Q: The target is a bacterial heme-binding protein, and the binder is a 91-residue minibinder.

Target sequence: MNFKKAVQYLEAAKSIGEEQGVQVSVAVLDAAGHLVLVARGKEEAWHGPYMAIGKARLAAAFRKPTSELMEQWKDRPMFGQSLTEIIPGGVTLNKGGFPIFEDGVCIGALGIGGGSPDIDHDIALKTVNSLVKSP

Starting design: MSYSLVFEAEYDDDGDRVRIELDYDESDDDDDDDDRSIAWIQFFSDDDDDDPDFWVEMFLPPSLDELIEAVIKIAKIFGLSKIKLKSVKRR

Folding the sequences together gives this model.
Amino acid sequence: MNFKKAVQYLEAAKSIGEEQGVQVSVAVLDAAGHLVLVARGKEEAWHGPYMAIGKARLAAAFRKPTSELMEQWKDRPMFGQSLTEIIPGGVTLNKGGFPIFEDGVCIGALGIGGGSPDIDHDIALKTVNSLVKSP
Amino acid sequence: MSYSLVFEAEYDDDGDRVRIELDYDESDDDDDDDDRSIAWIQFFSDDDDDDPDFWVEMFLPPSLDELIEAVIKIAKIFGLSKIKLKSVKRR
């Protein structure tokens, strides 16, 4: 994940969010889970960027959408809670986090905040699909 | 090394003025956190308001020239136009 690519993800996420009437907060991480870019959308709540970061961290750590991790761990809520206490900086176990792959390699993750969990998921999914082509 | 750049712009839809502040910090001082914040871009509609309408933070950004290009691109993503660099300060 480089800075130019992170700006492309911001552009796509903002455009898709506007189509759905949402002022998004966006977080883009590299494959090591480090922050590359964070944005707060206009009128977004101050905590929105931090929620987006937490979703992206979780997706990066497990290389899976956060919606899938929620389903996988639905019968183990104590495990989900333990991750929020153990992973430095915190994670958000909620929909809207997606890993980013290029050529089968995880290059980072995307996190979306500002909408409902289902809307954040849809924005994140469409954003990732718009920028990553399968060979 | 630290830079402060100020840009002026307008919203596309109503022409309202926006002040853009880029704060770029290249400090490698070990007194800083491990998670170094290198570039802050804040967008203000009111010169007297310290709360930006929106903002972007970038970590490990490229050169200052590439960062200026990014400010222009990000401003356009957020619906701004007529972006002009007004001042540059080095500390």

How does this design sit on the target?

A: Its fourth strand pairs with a target strand, with backbone hydrogen bonds from binder Trp55, Glu57 and Phe59 to target Arg40, Val38 and Val36, respectively. Binder Asp51 adds a salt bridge to target Arg40, while the binder's helix lies against target Phe3, Val7, Glu11 and Lys14. All structures and binding outcomes here are computed predictions, not measurements.

Q: Does tryptophan in place of binder Met58 improve or worsen binding?

A: It is predicted to worsen it, so the starting design remains the incumbent, the best so far. Met58, on the pairing strand, rests against target Phe3 and Leu37. Tryptophan keeps both and also reaches target Val7, but its rigid rings may be too bulky for the space between the target's helix and strand.

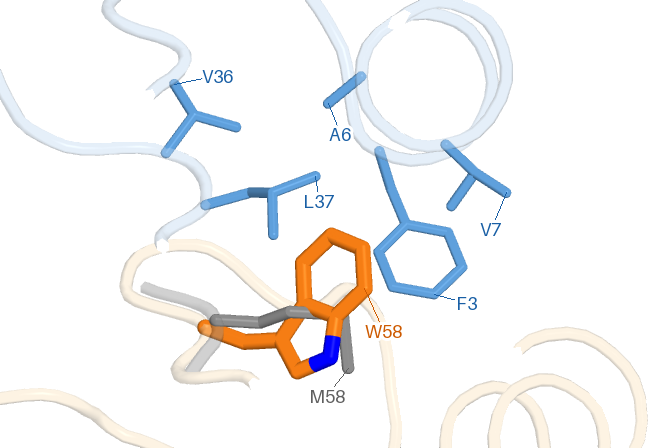
Tryptophan (orange) in place of binder Met58 (gray), with target Phe3, Ala6, Val7, Val36 and Leu37 in blue. Throughout, dashed lines are the polar contacts of just the one model drawn; the description keeps to bonds found in a majority of the models.

Q: Say whether valine in place of binder Phe43 raises binding.

A: It doesn't; predicted binding is flat, and the incumbent stays. Neither residue at this third-strand position has a lasting contact with the target. Elsewhere, binder Phe78 picks up target Leu10, while binder Phe54 loses target Lys42.

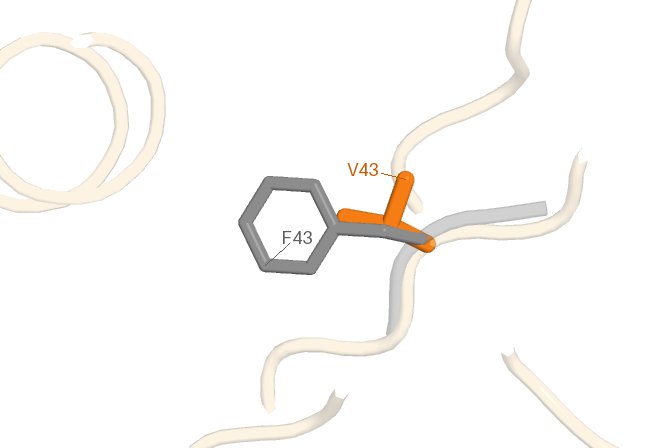
Valine in place of binder Phe43, with no target residue near enough to draw.

Q: What is the expected outcome of lysine in place of binder Phe59?

A: Likely improved, and this variant becomes the incumbent. Phenylalanine touches target Leu35 and Val36. Lysine gives up Leu35 but still lies against Val36 and keeps the backbone hydrogen bond to it. Binder Glu57 now meets target Leu35, and binder Pro61 meets target Phe3, so the more flexible side chain may let its neighbours settle closer.

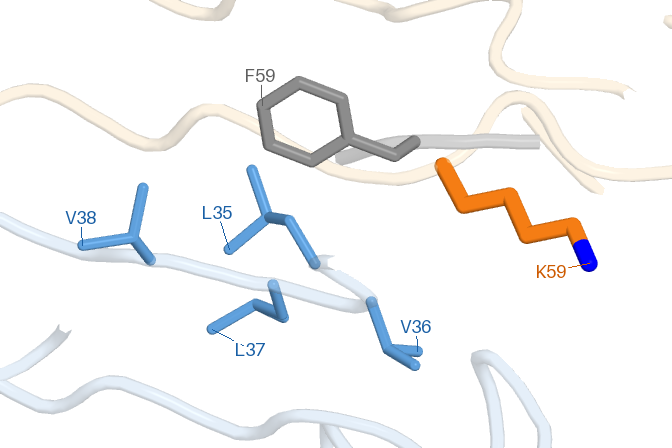
Lysine in place of binder Phe59, beside target Leu35, Val36, Leu37 and Val38.

Q: Compare glutamine in place of binder Asp53 with the incumbent: which binds more tightly?

A: The incumbent, by a wide predicted margin. Either residue only grazes the target from Arg40 to Glu43, yet binder Met58, Lys59 and Glu66 lose their packing against target Leu37, Val36 and Phe3, respectively. A negative charge may help near target Arg40 and Lys42, though the local contacts don't explain so large a drop.

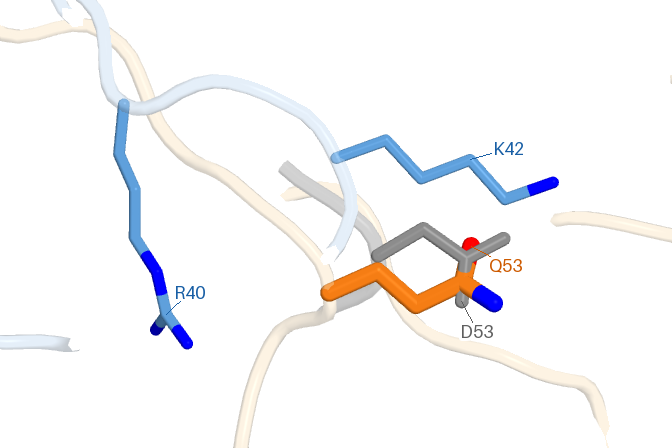
Glutamine in place of binder Asp53, near target Arg40 and Lys42.

Q: Can you tell me whether isoleucine in place of binder Trp55 improves or worsens binding?

A: It worsens modelled binding. Tryptophan spreads across target Val38, Arg40 and Pro49, whereas isoleucine keeps only the backbone hydrogen bond to Arg40. Binder Glu57 also leaves target Leu35, and binder Glu66 loses its salt bridge to target Lys4. A compact branched side chain probably covers this surface less well than a flat ring.

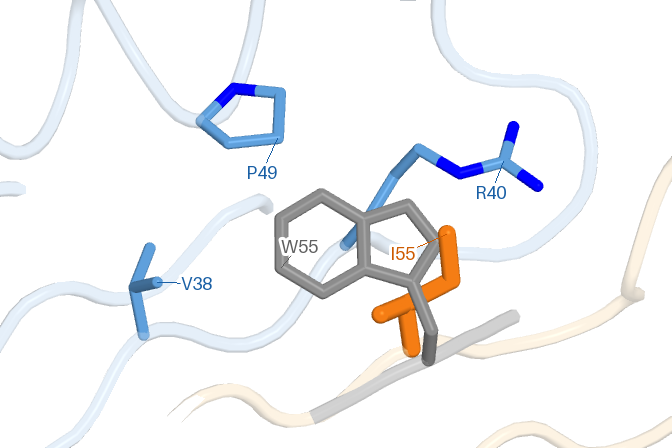
Isoleucine in place of binder Trp55, with target Val38, Arg40 and Pro49.

Q: Does histidine in place of binder Lys73 raise binding?

A: No, it is predicted to lower it. Both residues touch target Val7 from the binder's helix, so the contacts leave the difference unexplained. Lysine's positive charge may suit nearby target Glu11 better than a mostly neutral histidine does.

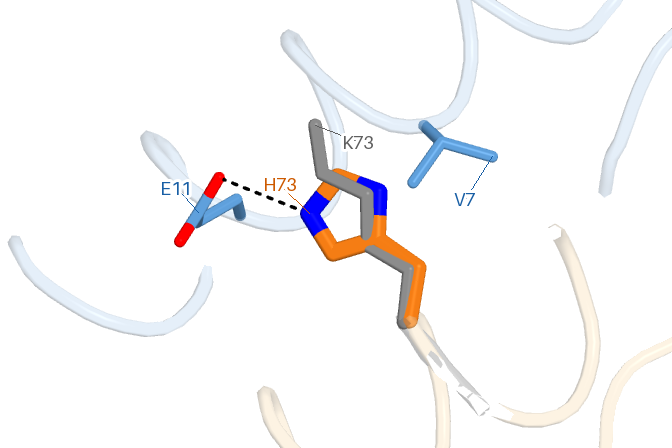
Histidine in place of binder Lys73, near target Val7 and Glu11.

Q: Report the expected outcome of asparagine in place of binder Lys59.

A: Likely impaired, so lysine stays. Asparagine preserves the backbone hydrogen bond to target Val36 but leans on target Leu35 instead. Binder Glu66 also loses target Phe3 and Lys4. Polarity alone seems insufficient here, and lysine's length or charge may matter.

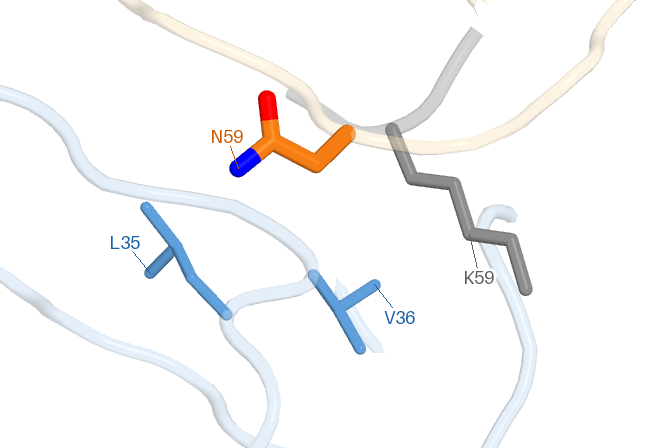
Asparagine in place of binder Lys59, beside target Leu35 and Val36.

Q: Which binds more tightly, the incumbent or the variant with isoleucine in place of binder Ala70?

A: The incumbent is strongly favored in the prediction. Alanine, on the binder's helix, sits against target Phe3, while the larger isoleucine only skims target Phe3 and Val7. Binder Glu57, Lys59 and Glu66 lose packing too, which suggests that the added bulk wedges the surfaces apart.

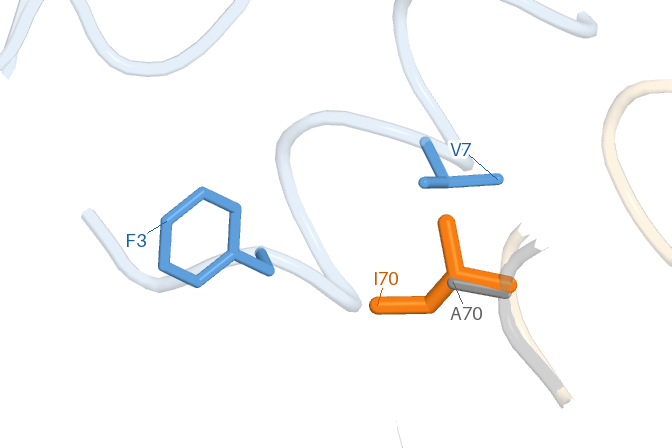
Isoleucine in place of binder Ala70, with target Phe3 and Val7.

Q: Does tryptophan in place of binder Val56 help or hurt binding?

A: It is predicted to hurt it greatly. Valine reaches from the pairing strand to target Leu37 and Ala39. With tryptophan, the binder cannot be placed reliably, so its new contacts are unknown. The likely trouble is a large ring in a space suited to a small side chain.

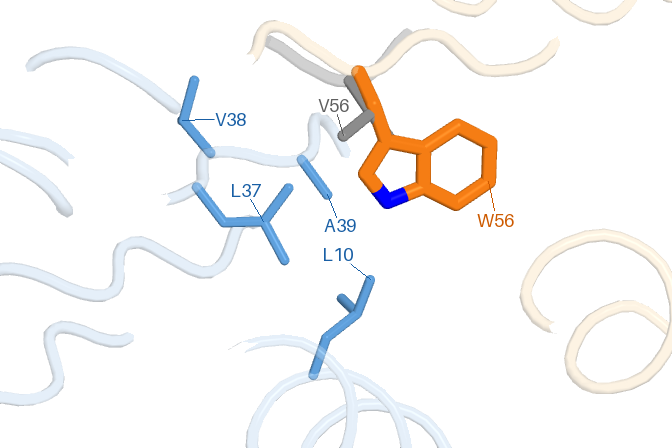
Tryptophan in place of binder Val56, with target Leu10, Leu37, Val38 and Ala39.

Q: Say whether alanine in place of binder Glu66 raises binding.

A: It doesn't; computed binding is about level, and the substitution is not kept. This helix glutamate touches target Phe3 and forms a salt bridge with target Lys4, and alanine does neither. Binder Leu60 gains target Phe3, while binder Lys59, Pro62 and Ile77 lose some packing. The salt bridge appears dispensable.

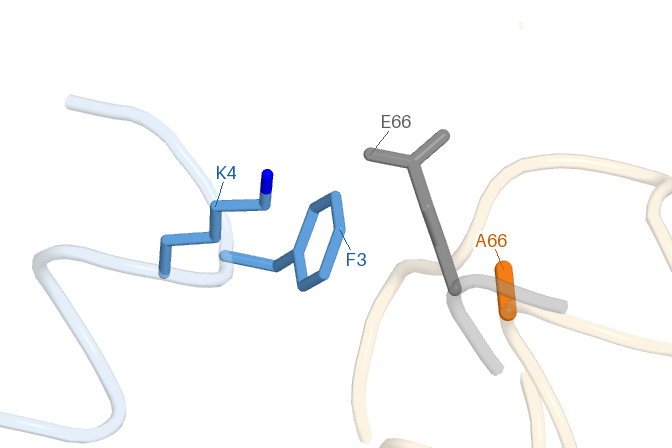
Alanine in place of binder Glu66, near target Phe3 and Lys4.

Q: What outcome is expected for leucine in place of binder Met58?

A: Likely much impaired relative to the incumbent. Leucine holds on to target Leu37 but loses target Phe3, and binder Lys59 stops packing against target Val36. Since tryptophan also fares worse, this site seems to prefer methionine's slender, unbranched reach.

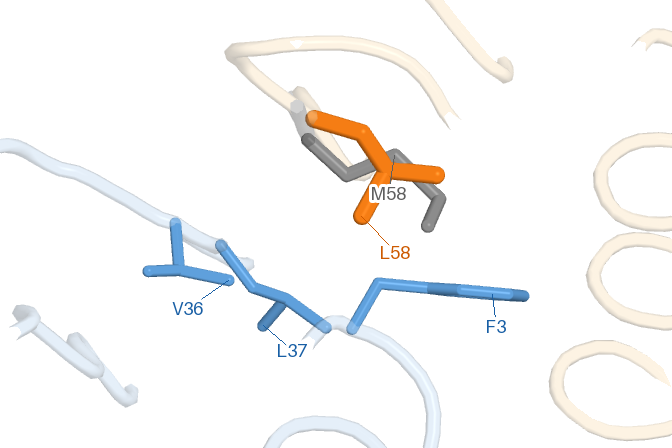
Leucine in place of binder Met58, with target Phe3, Val36 and Leu37.

Q: Compare leucine in place of binder Tyr11 with the incumbent: which binds more tightly?

A: The incumbent is predicted to, by far. Tyrosine, on the first strand, just brushes target Lys42, and leucine makes no consistent contact. Farther off, binder Asp51 loses its salt bridge to target Arg40, and binder Trp55 and Pro61 lose target Val38 and Phe3, respectively. The tyrosine may act indirectly, by supporting the binding face.

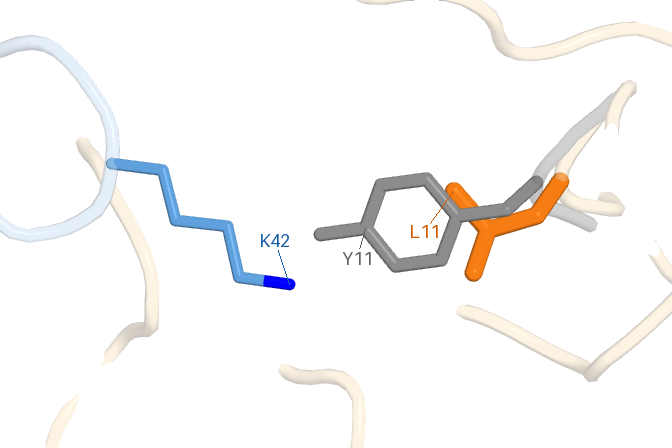
Leucine in place of binder Tyr11, near target Lys42.

Q: The next step puts leucine in place of binder Phe54. Does binding improve or worsen?

A: It worsens sharply in the prediction. Phenylalanine lies against Lys42 in a target loop, while leucine meets target Ala39 instead. The backbone hydrogen bonds from binder Trp55 and Glu57 to target Arg40 and Val38 disappear, and binder Val56 loses target Ala39. The ring may therefore help keep the strands aligned.

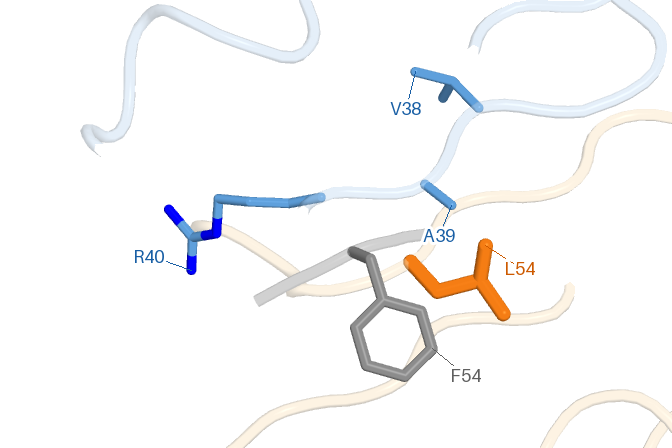
Leucine in place of binder Phe54, with the old binder laid onto the new pose beside target Val38, Ala39 and Arg40.

Q: Does tyrosine in place of binder Trp55 raise binding?

A: No, modelled binding is about the same, so tryptophan stays. Tyrosine retains both the backbone hydrogen bond and the packing with target Arg40, though it misses target Val38 and Pro49, and binder Glu66 loses its salt bridge. Set beside isoleucine, this suggests that an aromatic ring against the arginine is what matters most.

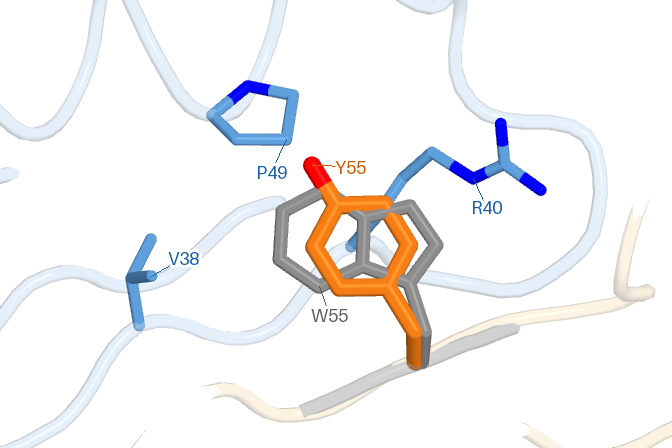
Tyrosine in place of binder Trp55, with target Val38, Arg40 and Pro49.

Q: Report the expected outcome of isoleucine in place of binder Pro62.

A: Likely severely impaired. Both residues touch target Phe3 from a loop, but the surroundings shift. Binder Arg36 gains a hydrogen bond to the backbone of target Leu35, and binder Leu60 replaces Pro61 against target Phe3. Binder Lys59 loses its packing and Glu66 its salt bridge. Proline's rigidity may hold the loop in a useful shape.

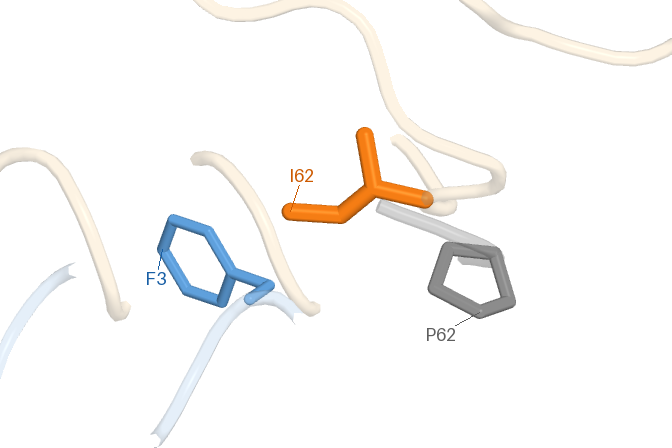
Isoleucine in place of binder Pro62, beside target Phe3.

Q: With methionine in place of binder Glu57, does the variant or the incumbent bind more tightly?

A: Neither; they are predicted to be equivalent, and the incumbent stands. The backbone hydrogen bond to target Val38 persists, while the side chain moves from target Leu35 to Val38. Binder Pro62 loses target Phe3 and binder Glu66 its salt bridge, perhaps offsetting any hydrophobic gain.

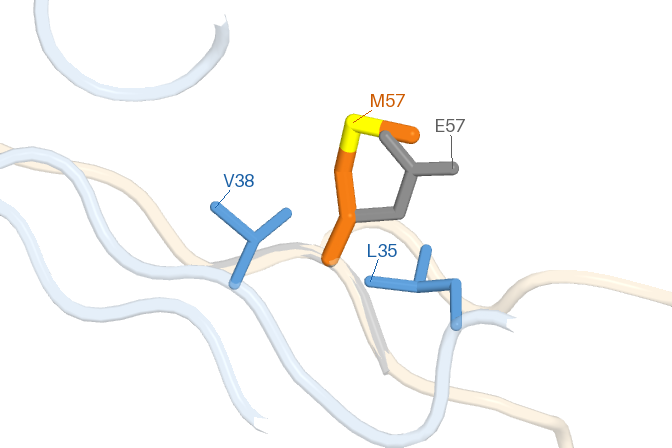
Methionine in place of binder Glu57, with target Leu35 and Val38.

Q: Does leucine in place of binder Glu57 improve or worsen binding?

A: It improves predicted binding and becomes the incumbent. Leucine also trades target Leu35 for Val38 and keeps the backbone hydrogen bond, but with no losses elsewhere. Because methionine reaches the same partner without benefit, leucine's compact branched shape probably counts as well as its hydrophobicity.

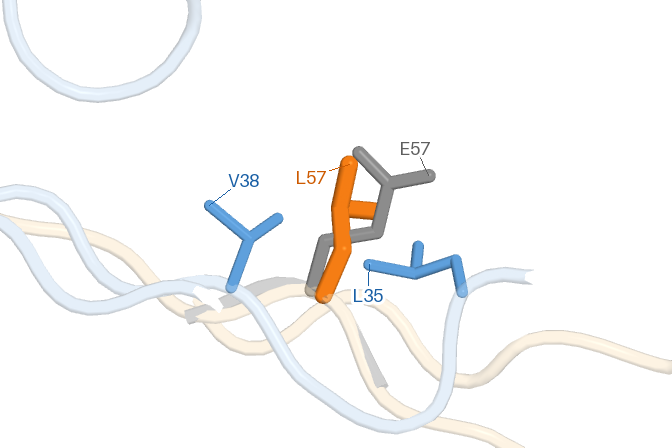
Leucine in place of binder Glu57, with target Leu35 and Val38.

Q: Which design is best overall?

A: The one with leucine in place of Glu57 and lysine in place of Phe59. It is predicted to bind far better than the starting design, and its interface is modelled with confidence.

Final design: MSYSLVFEAEYDDDGDRVRIELDYDESDDDDDDDDRSIAWIQFFSDDDDDDPDFWVLMKLPPSLDELIEAVIKIAKIFGLSKIKLKSVKRR

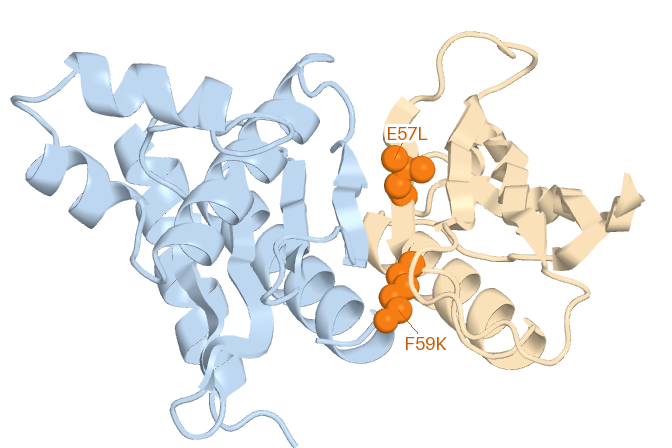
The final complex, with the target pale blue, the binder pale orange and the side chains that differ from the start as orange spheres.

Q: What does this target want from a binder?

A: The predictions favor a strand that hydrogen-bonds to the backbone of target Val36, Val38 and Arg40, with a loop and helix covering the target helix from Phe3 to Lys14. Along the binder strand they favor aspartate at 53, phenylalanine at 54, tryptophan or tyrosine at 55, a small valine at 56, leucine at 57, flexible methionine at 58 and a long lysine at 59. Around it, they favor keeping binder Tyr11, Pro62, Ala70 and Lys73, while Phe43 and Glu66 tolerate the substitutions tried.

They disfavor extra bulk at binder positions 56, 58 and 70, leucine at 58, and the aliphatic replacements tried for the rings at 11, 54, 55 and 62. Light contact is no guarantee that a position is free to change, as binder Tyr11 and Asp53 show.